# Nanobody mutations against a DUF6916 protein

The target is a DUF6916 domain-containing protein from Mesorhizobium.

Target sequence: MISVTDFDRAVGQTFIVETNGKMVALELSAVKHIANSPREDGGFSLLFKGPREMLLPQATYRFVGSELAHDIFIVPVSQDATSYSYEAVFN

Starting nanobody, numbered sequentially along the chain: EVQVVESGGGLVQPGGSLRLSCAASGFPSGYGVFAMGWYRQAPGNQHERVAIIFSDGSTHYPDSVKGRFTISRDNAKNTGYLQMNSLKSEDTAVYYCATVALKGKRPSWSYWGQGTQVTVSS

Modelled complex:
């Protein structure tokens, strides 16, 4: 079960995302807490940055970090000169 | 130009051992290997991750190989190793090394070798 405590101290860490026989490194760049959530430990969102060489379409992906592995649904939400940004919302 | 080269595959009897090596080279200045993974594919199957090691030394294995396979790395040589013990016929596959290198926090994707065949047969 995914909770915000899995990610609160992981900002700045890099996760490996596995998709169709590829590994893509995404950085967890932010965790945002969400007020008035029905979740037991509160709502939150995660912001990930990934390489501009590959856009990950909206889908659920296996995320593997040094201490955890989770399946996370992400949506591409923006881009800049070096990265795509993705959001995962748990509300 | 980035190269990832696997070696150490071969024919071995059930119960035997093999050690695979993965040499990664040609990364641009300032890049370091963040993660190295071993994947395998048997005919008719999807790729299966059998080990991954991160730059901090942490490792992950699926249950199918846990306790039998050990991944390690030599950061000074950008080389990784997969020690495979107690091999079974179902371990027969082409084994691929996949390497992710980063410069700072910039996200990246993996580079793969062409694979090395492991055949476990009596």
């Amino acid at each position: 079960m995914i909770s915000v405590t899995d990610f609160d101290r992981a900002v700045g860490q890099t996760f490996i995302v596995e998709t169709n026989g590829k590994m893509v490194a995404l950085e967890l760049s932010a965790v945002k807490h969400i007020a008035n959530s029905p979740r037991e430990d509160g709502g939150f969102s995660l912001l990930f940055k990934g390489p501009r060489e590959m856009l990950l379409p909206q889908a659920t992906y296996r995320f593997v970090g040094s201490e955890l592995a989770h399946d996370i649904f992400i949506v591409p939400v923006s881009q800049d000169a070096t990265s795509y940004s993705y959001e995962a919302v748990f509300n | 130009e980035v190269q990832v080269v696997e070696s150490g595959g071969g024919l071995v009897q059930p119960g035997g051992s093999l050690r695979l090596s993965c040499a990664a080279s040609g990364f641009p200045s300032g890049y370091g290997v963040f993660a190295m993974g071993w994947y395998r594919q048997a005919p008719g199957n999807q790729h299966e991750r059998v080990a991954i090691i991160f730059s901090d030394g942490s490792t992950h294995y699926p249950d199918s190989v846990k306790g039998r396979f050990t991944i390690s790395r030599d950061n000074a040589k950008n080389t990784g190793y997969l020690q495979m013990n107690s091999l079974k016929s179902e371990d027969t596959a082409v084994y691929y090394c996949a390497t992710v290198a980063l410069k700072g926090k910039r996200p990246s994707w993996s580079y793969w070798g062409q694979g090395t065949q492991v055949t476990v047969s009596s």

All structures and binding effects here are computed, not measured.

## Asparagine in place of Ser58, glutamine in place of Leu102, valines in place of Ser108 and Trp109

How does this CDR2 and CDR3 variant compare with the starting nanobody?

Prediction: It ranks lower. Originally, binder Ser58 touches target Ser66 and Leu102 touches target Thr14. Binder Ser108 pairs backbones with target Ala25, and Trp109 rests against target Val24, Glu53 and Met54. The variant cannot be placed reliably, and no one mutation can be blamed.

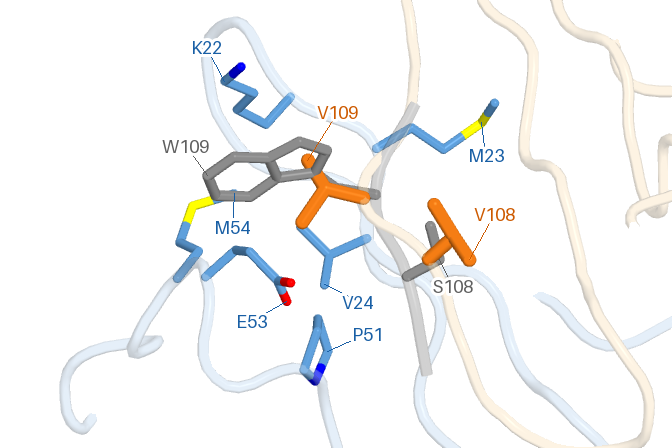
Valines in place of Trp109 and Ser108 near target Val24 and Met54, with old side chains gray, new ones orange and target residues blue. Only one of the repeated predictions is pictured each time, with dashes for its possible hydrogen bonds; the text counts only contacts that most of the models share.

## Histidine in place of Leu102

What does a polar ring do at this CDR3 position?

Prediction: It is expected to hurt. Leucine may suit the methyl group of its partner, target Thr14, better than histidine does, though the new contacts are uncertain.

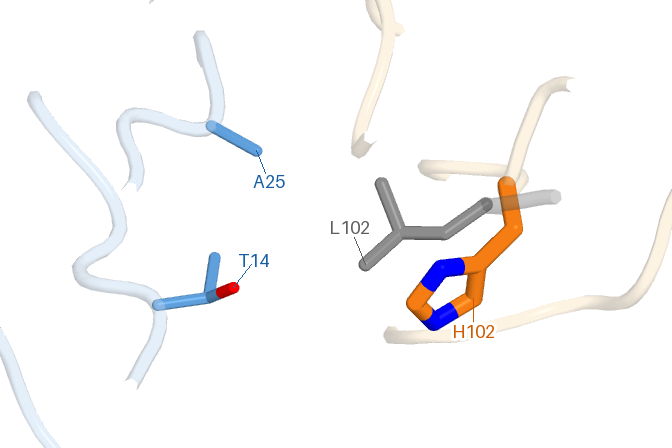
Histidine in place of Leu102, with target Thr14 and Ala25.

## Glutamate in place of Thr99, isoleucine in place of Ser108, phenylalanine in place of Trp109, methionine in place of Ser110

How does this reworked CDR3 fare?

Prediction: It ranks far worse. Binder Thr99 only grazes target Met23, but Ser108 and Ser110 hydrogen-bond to the target backbone at Ala25 and Met23. The mutations may disturb that pairing, although no dependable structure confirms it.

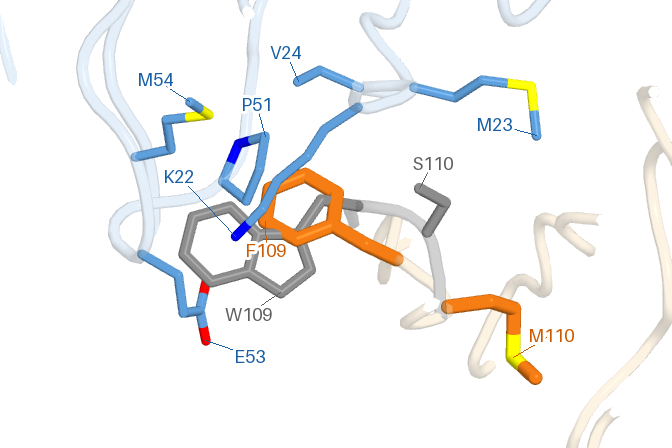
Phenylalanine in place of Trp109 and methionine in place of Ser110, near target Met23 and Met54.

## Leucine in place of Phe34, isoleucine in place of Val100, serine in place of Lys105, phenylalanine in place of Trp109

What follows from changing CDR1 and CDR3 together?

Prediction: Predicted affinity falls sharply. Binder Phe34 and Val100 both originally touch target Ile16, while Lys105 lies against target Glu27. Altered packing is a plausible cause, but the binding mode is unresolved.

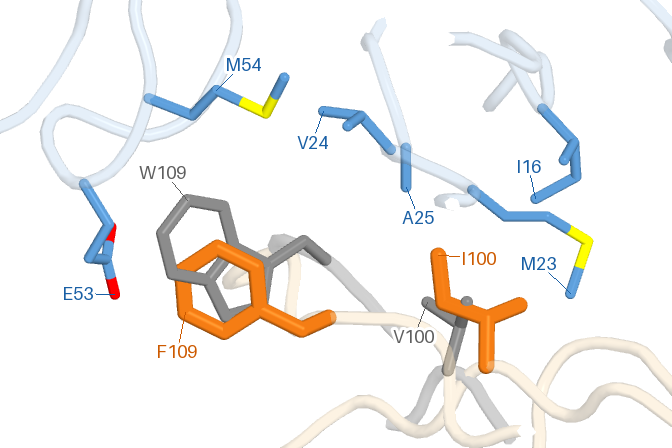
Phenylalanine in place of Trp109 and isoleucine in place of Val100, near target Ile16, Met23 and Met54.

## Leucine in place of Phe34, glycine in place of Ala101, serine in place of Lys105, phenylalanine in place of Trp109

What if the same set changes Ala101 instead of Val100?

Prediction: The predicted effect is negative relative to the start, though less severe. Binder Ala101 has no consistent target contact. With the variant's position uncertain, either keeping valine or adding glycine could explain the smaller drop.

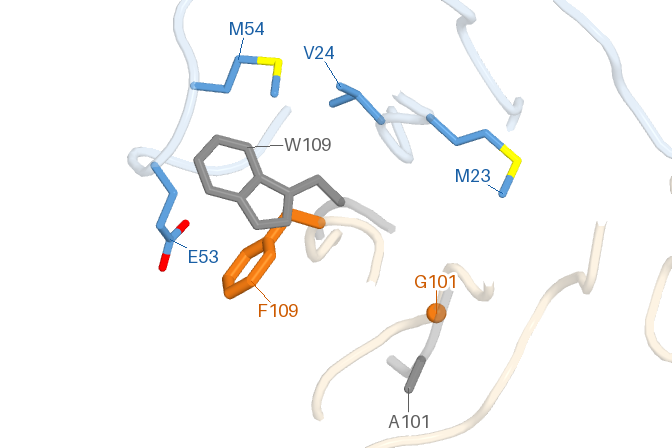
Phenylalanine in place of Trp109 and glycine in place of Ala101, with target Met23 and Met54.

## Isoleucine in place of Ser110

Does a branched hydrophobic residue suit this CDR3 site?

Prediction: The variant ranks worse. Serine hydrogen-bonds to the backbone of target Met23 through both its backbone and its hydroxyl. Isoleucine's contacts are unclear, but the missing hydroxyl may matter.

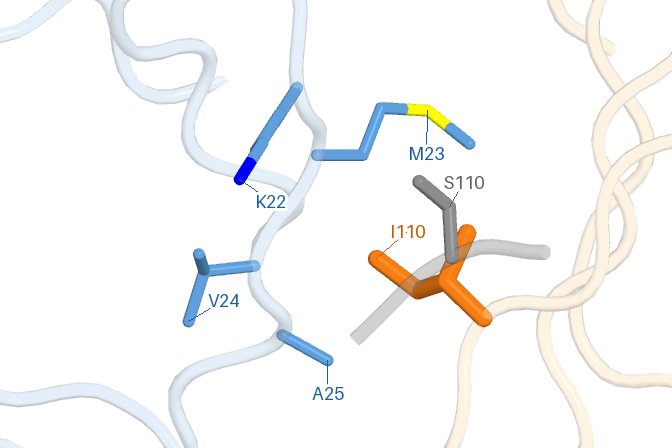
Isoleucine in place of Ser110, beside target Met23 and Val24.

## Glutamate in place of Ser110

What about an acidic residue here?

Prediction: This too is expected to hurt, and it yields no trustworthy structure. Since hydrophobic and charged replacements both lose ground, serine's small size may be what suits the backbone of target Met23.

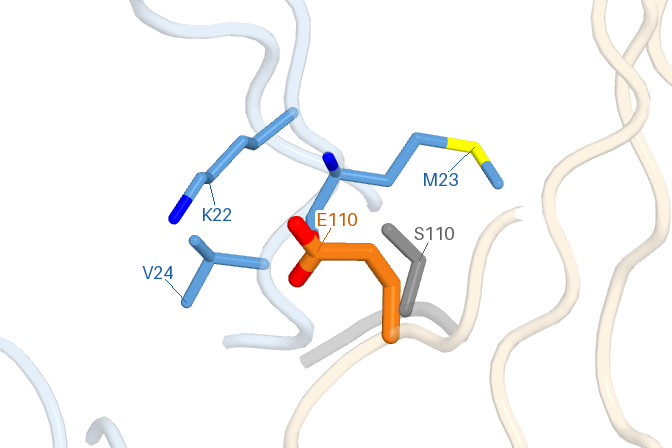
Glutamate in place of Ser110, beside target Lys22 and Met23.

## Tryptophan in place of Ala98

How does a large aromatic residue fare at the base of CDR3?

Prediction: Predicted affinity rises, making this the best design so far. Alanine scarcely reaches target Met23, whereas tryptophan packs against both Met23 and Ile16, probably burying more hydrophobic surface. Binder Trp112 gains contact with target Met23 as Val100 loses it, and binder Trp109 reaches target Pro51.

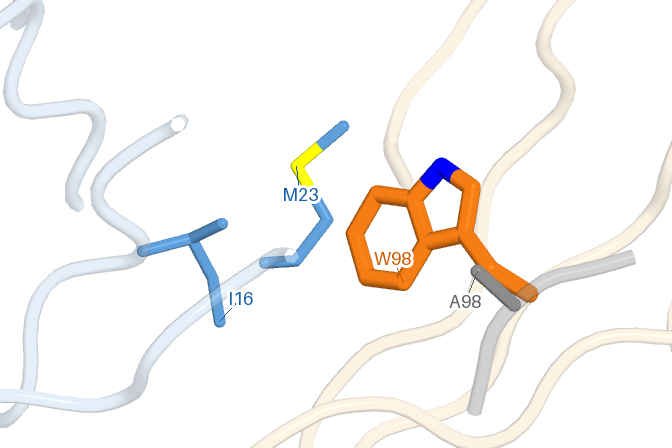
Tryptophan in place of Ala98, with target Ile16 and Met23.

## Glutamine in place of Ser110

With Trp98 carried forward, what does a neutral amide do here?

Prediction: It ranks lower. Glutamine merely brushes target Met23, without serine's hydrogen bonds. Binder Pro107 and Trp109 also lose target Pro51, and new framework contacts apparently do not compensate.

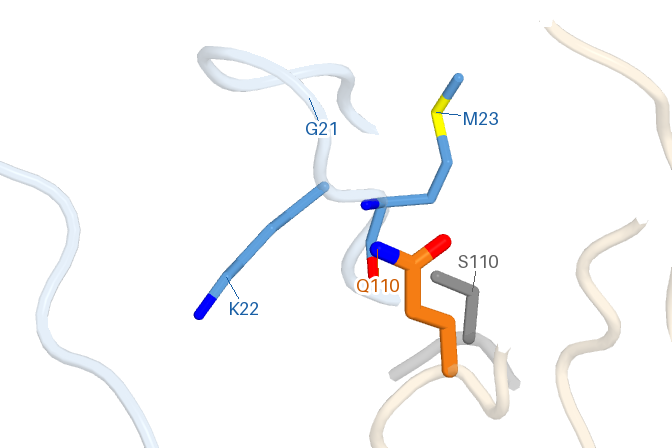
Glutamine in place of Ser110, with target Gly21, Lys22 and Met23.

## Leucine in place of Phe54

What happens when this CDR2 side chain shrinks?

Prediction: The mutation is expected to help, and it joins Trp98 in the best design so far. Phenylalanine touches target Ile16, Val64, Gly65 and Ser66, while leucine keeps only Gly65. The contacts do not explain the gain.

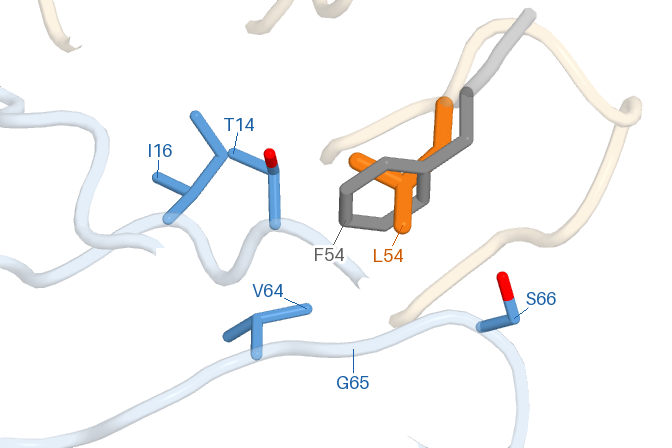
Leucine in place of Phe54, near target Ile16, Val64 and Gly65.

## Arginines in place of Ala35 and Ser58, phenylalanine in place of Leu54, threonine in place of Pro107

How does a variant spanning all three CDRs compare?

Prediction: The predicted effect is strongly negative. Arginine may crowd target Ile16, where binder Ala35 sits. The variant also undoes Leu54 and changes the partners of target Ser66, Gly50 and Pro51. It has no reliable pose, so the cause stays open.

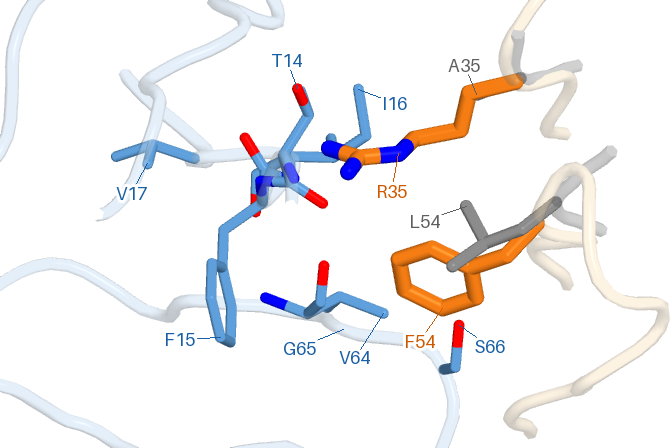
Arginine in place of Ala35 and phenylalanine in place of Leu54, laid onto the earlier design's pose near target Ile16 and Gly65.

## Leucines in place of Phe34 and Ser58, isoleucine in place of Trp98, phenylalanine in place of Pro107

Do these hydrophobic mutations help or hurt?

Prediction: They are expected to hurt considerably. Binder Phe34 and Trp98 both cover target Ile16, so losing their rings may be costly. The new geometry is uncertain, however, and the other mutations may contribute.

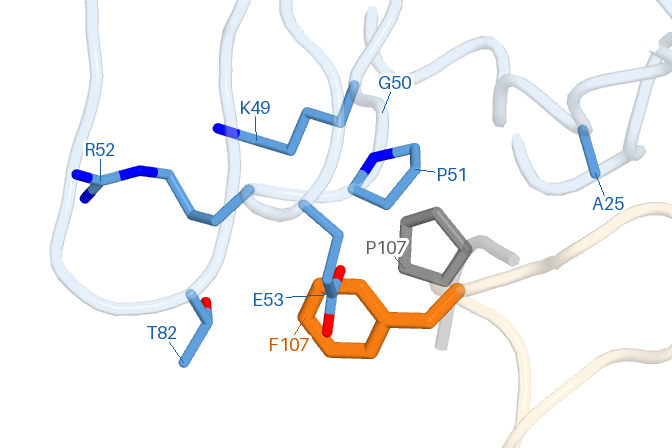
Phenylalanine in place of Pro107, near target Gly50 and Pro51.

## Aspartate in place of His60

What does an added negative charge do in CDR2?

Prediction: The ranking is essentially unchanged, and histidine stays. Aspartate keeps contact with target Val64 and trades a hydrogen bond to the Gly65 backbone for a salt bridge with target Arg62. Binder Arg49 loses its bridge to target Glu18, perhaps cancelling any gain.

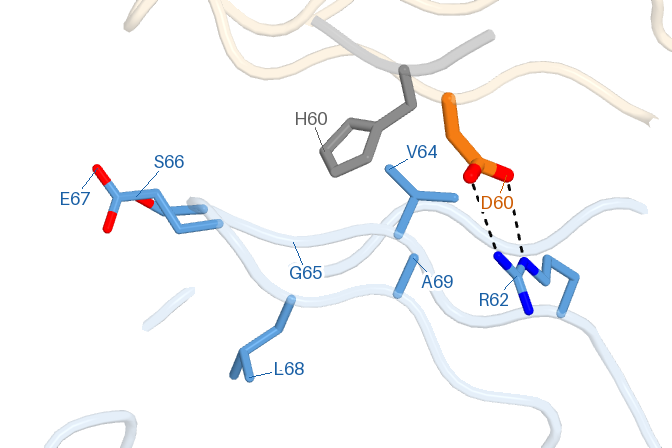
Aspartate in place of His60, near target Arg62, Val64 and Gly65.

## Glutamine in place of Ser110, with Leu54 present

How does this mutation fare in the best design so far?

Prediction: Predicted affinity falls steeply. Glutamine touches target Lys22 and hydrogen-bonds to the Met23 backbone, but the backbone-to-backbone bond disappears. Packing on target Ile16 by binder Ile52, on Glu27 by binder Lys105 and on Pro51 by binder Trp109 also goes, suggesting a wider shift.

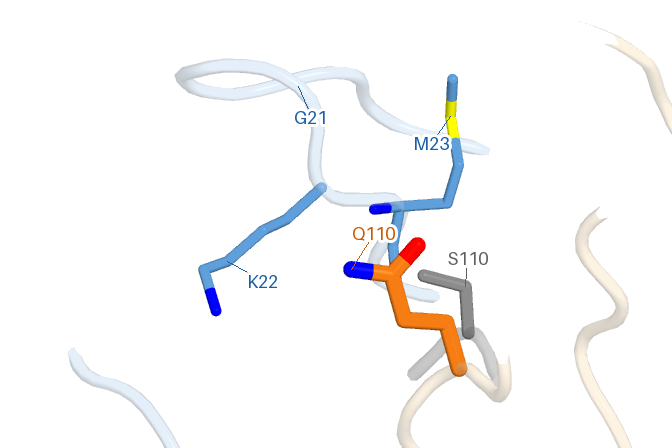
Glutamine in place of Ser110, beside target Lys22 and Met23.

## Tryptophan in place of Ile52

What does extra bulk do at this CDR2 position?

Prediction: The variant ranks far lower. Isoleucine already reaches target Ile16 and Val64, so tryptophan may lack room, though its placement is unresolved.

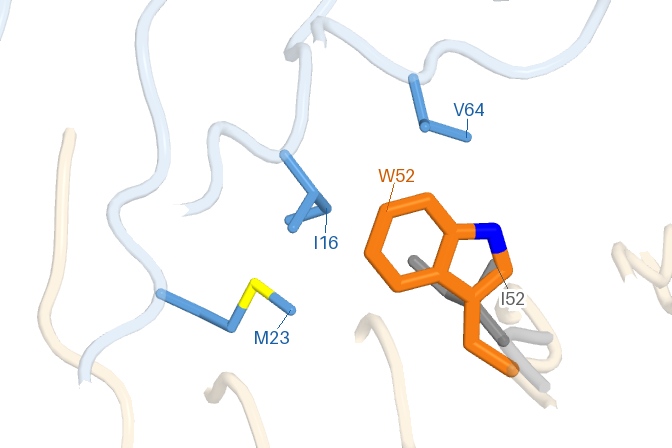
Tryptophan in place of Ile52, with target Ile16, Met23 and Val64.

## Arginine in place of Gly32, aspartate in place of His60, alanine in place of Trp98, proline in place of Trp109

How do these mutations across the CDRs combine?

Prediction: The variant ranks higher, and all are kept. Binder Asp60 forms a salt bridge with target Arg62 and touches Val64 and Ala69. Binder Leu54 gains target Val64, and Val100 regains target Met23, which Ala98 only skims. Neither Arg32 nor Pro109 holds a steady target contact, so Trp109's packing is lost, as is binder Arg49's bridge to target Glu18. Aspartate alone is neutral and Trp98 was favorable earlier, so no single mutation can take the credit.

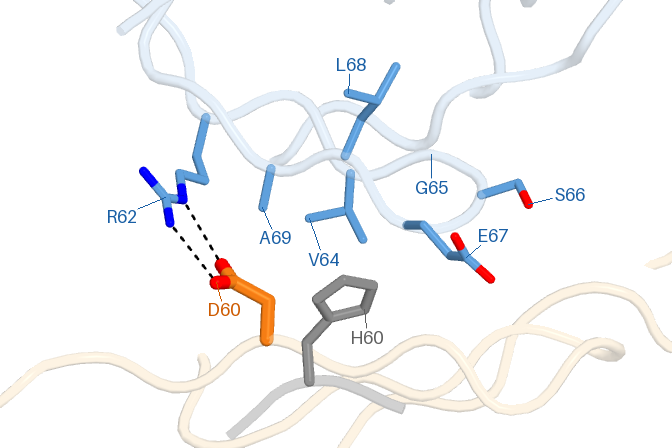
Aspartate in place of His60, near target Arg62, Val64 and Ala69.

## What this target wants

The best design overall carries Arg32, Leu54, Asp60 and Pro109. It ranks far better than the start and has a confidently modelled interface.

Final sequence: EVQVVESGGGLVQPGGSLRLSCAASGFPSGYRVFAMGWYRQAPGNQHERVAIILSDGSTDYPDSVKGRFTISRDNAKNTGYLQMNSLKSEDTAVYYCATVALKGKRPSPSYWGQGTQVTVSS

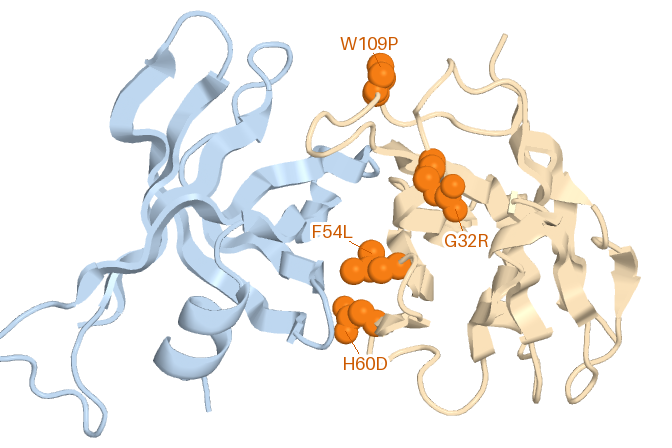
The final complex, with the target pale blue, the binder pale orange and side chains that differ from the start as orange spheres.

The predictions favor hydrophobic cover over target Ile16, Met23 and Val64, supplied by binder Phe34, Ala35, Ile52, Leu54 and Val100, with Leu102 against target Thr14. Framework Tyr39, His47 and Trp112 meet target Gly21. Polar partners complete the modelled site: binder Asp60 with target Arg62, binder Lys105 with target Glu27, and binder Asp56 and Ser58 with target Ser66 and the Glu67 backbone, respectively.

Asp60 is favored only in combination, and tryptophan is not essential at binder position 98 or 109. Serine is preferred at 110 over every replacement tried, although it is not among the final design's main contacts. The predictions argue against larger residues there, tryptophan at 52 and histidine at 102.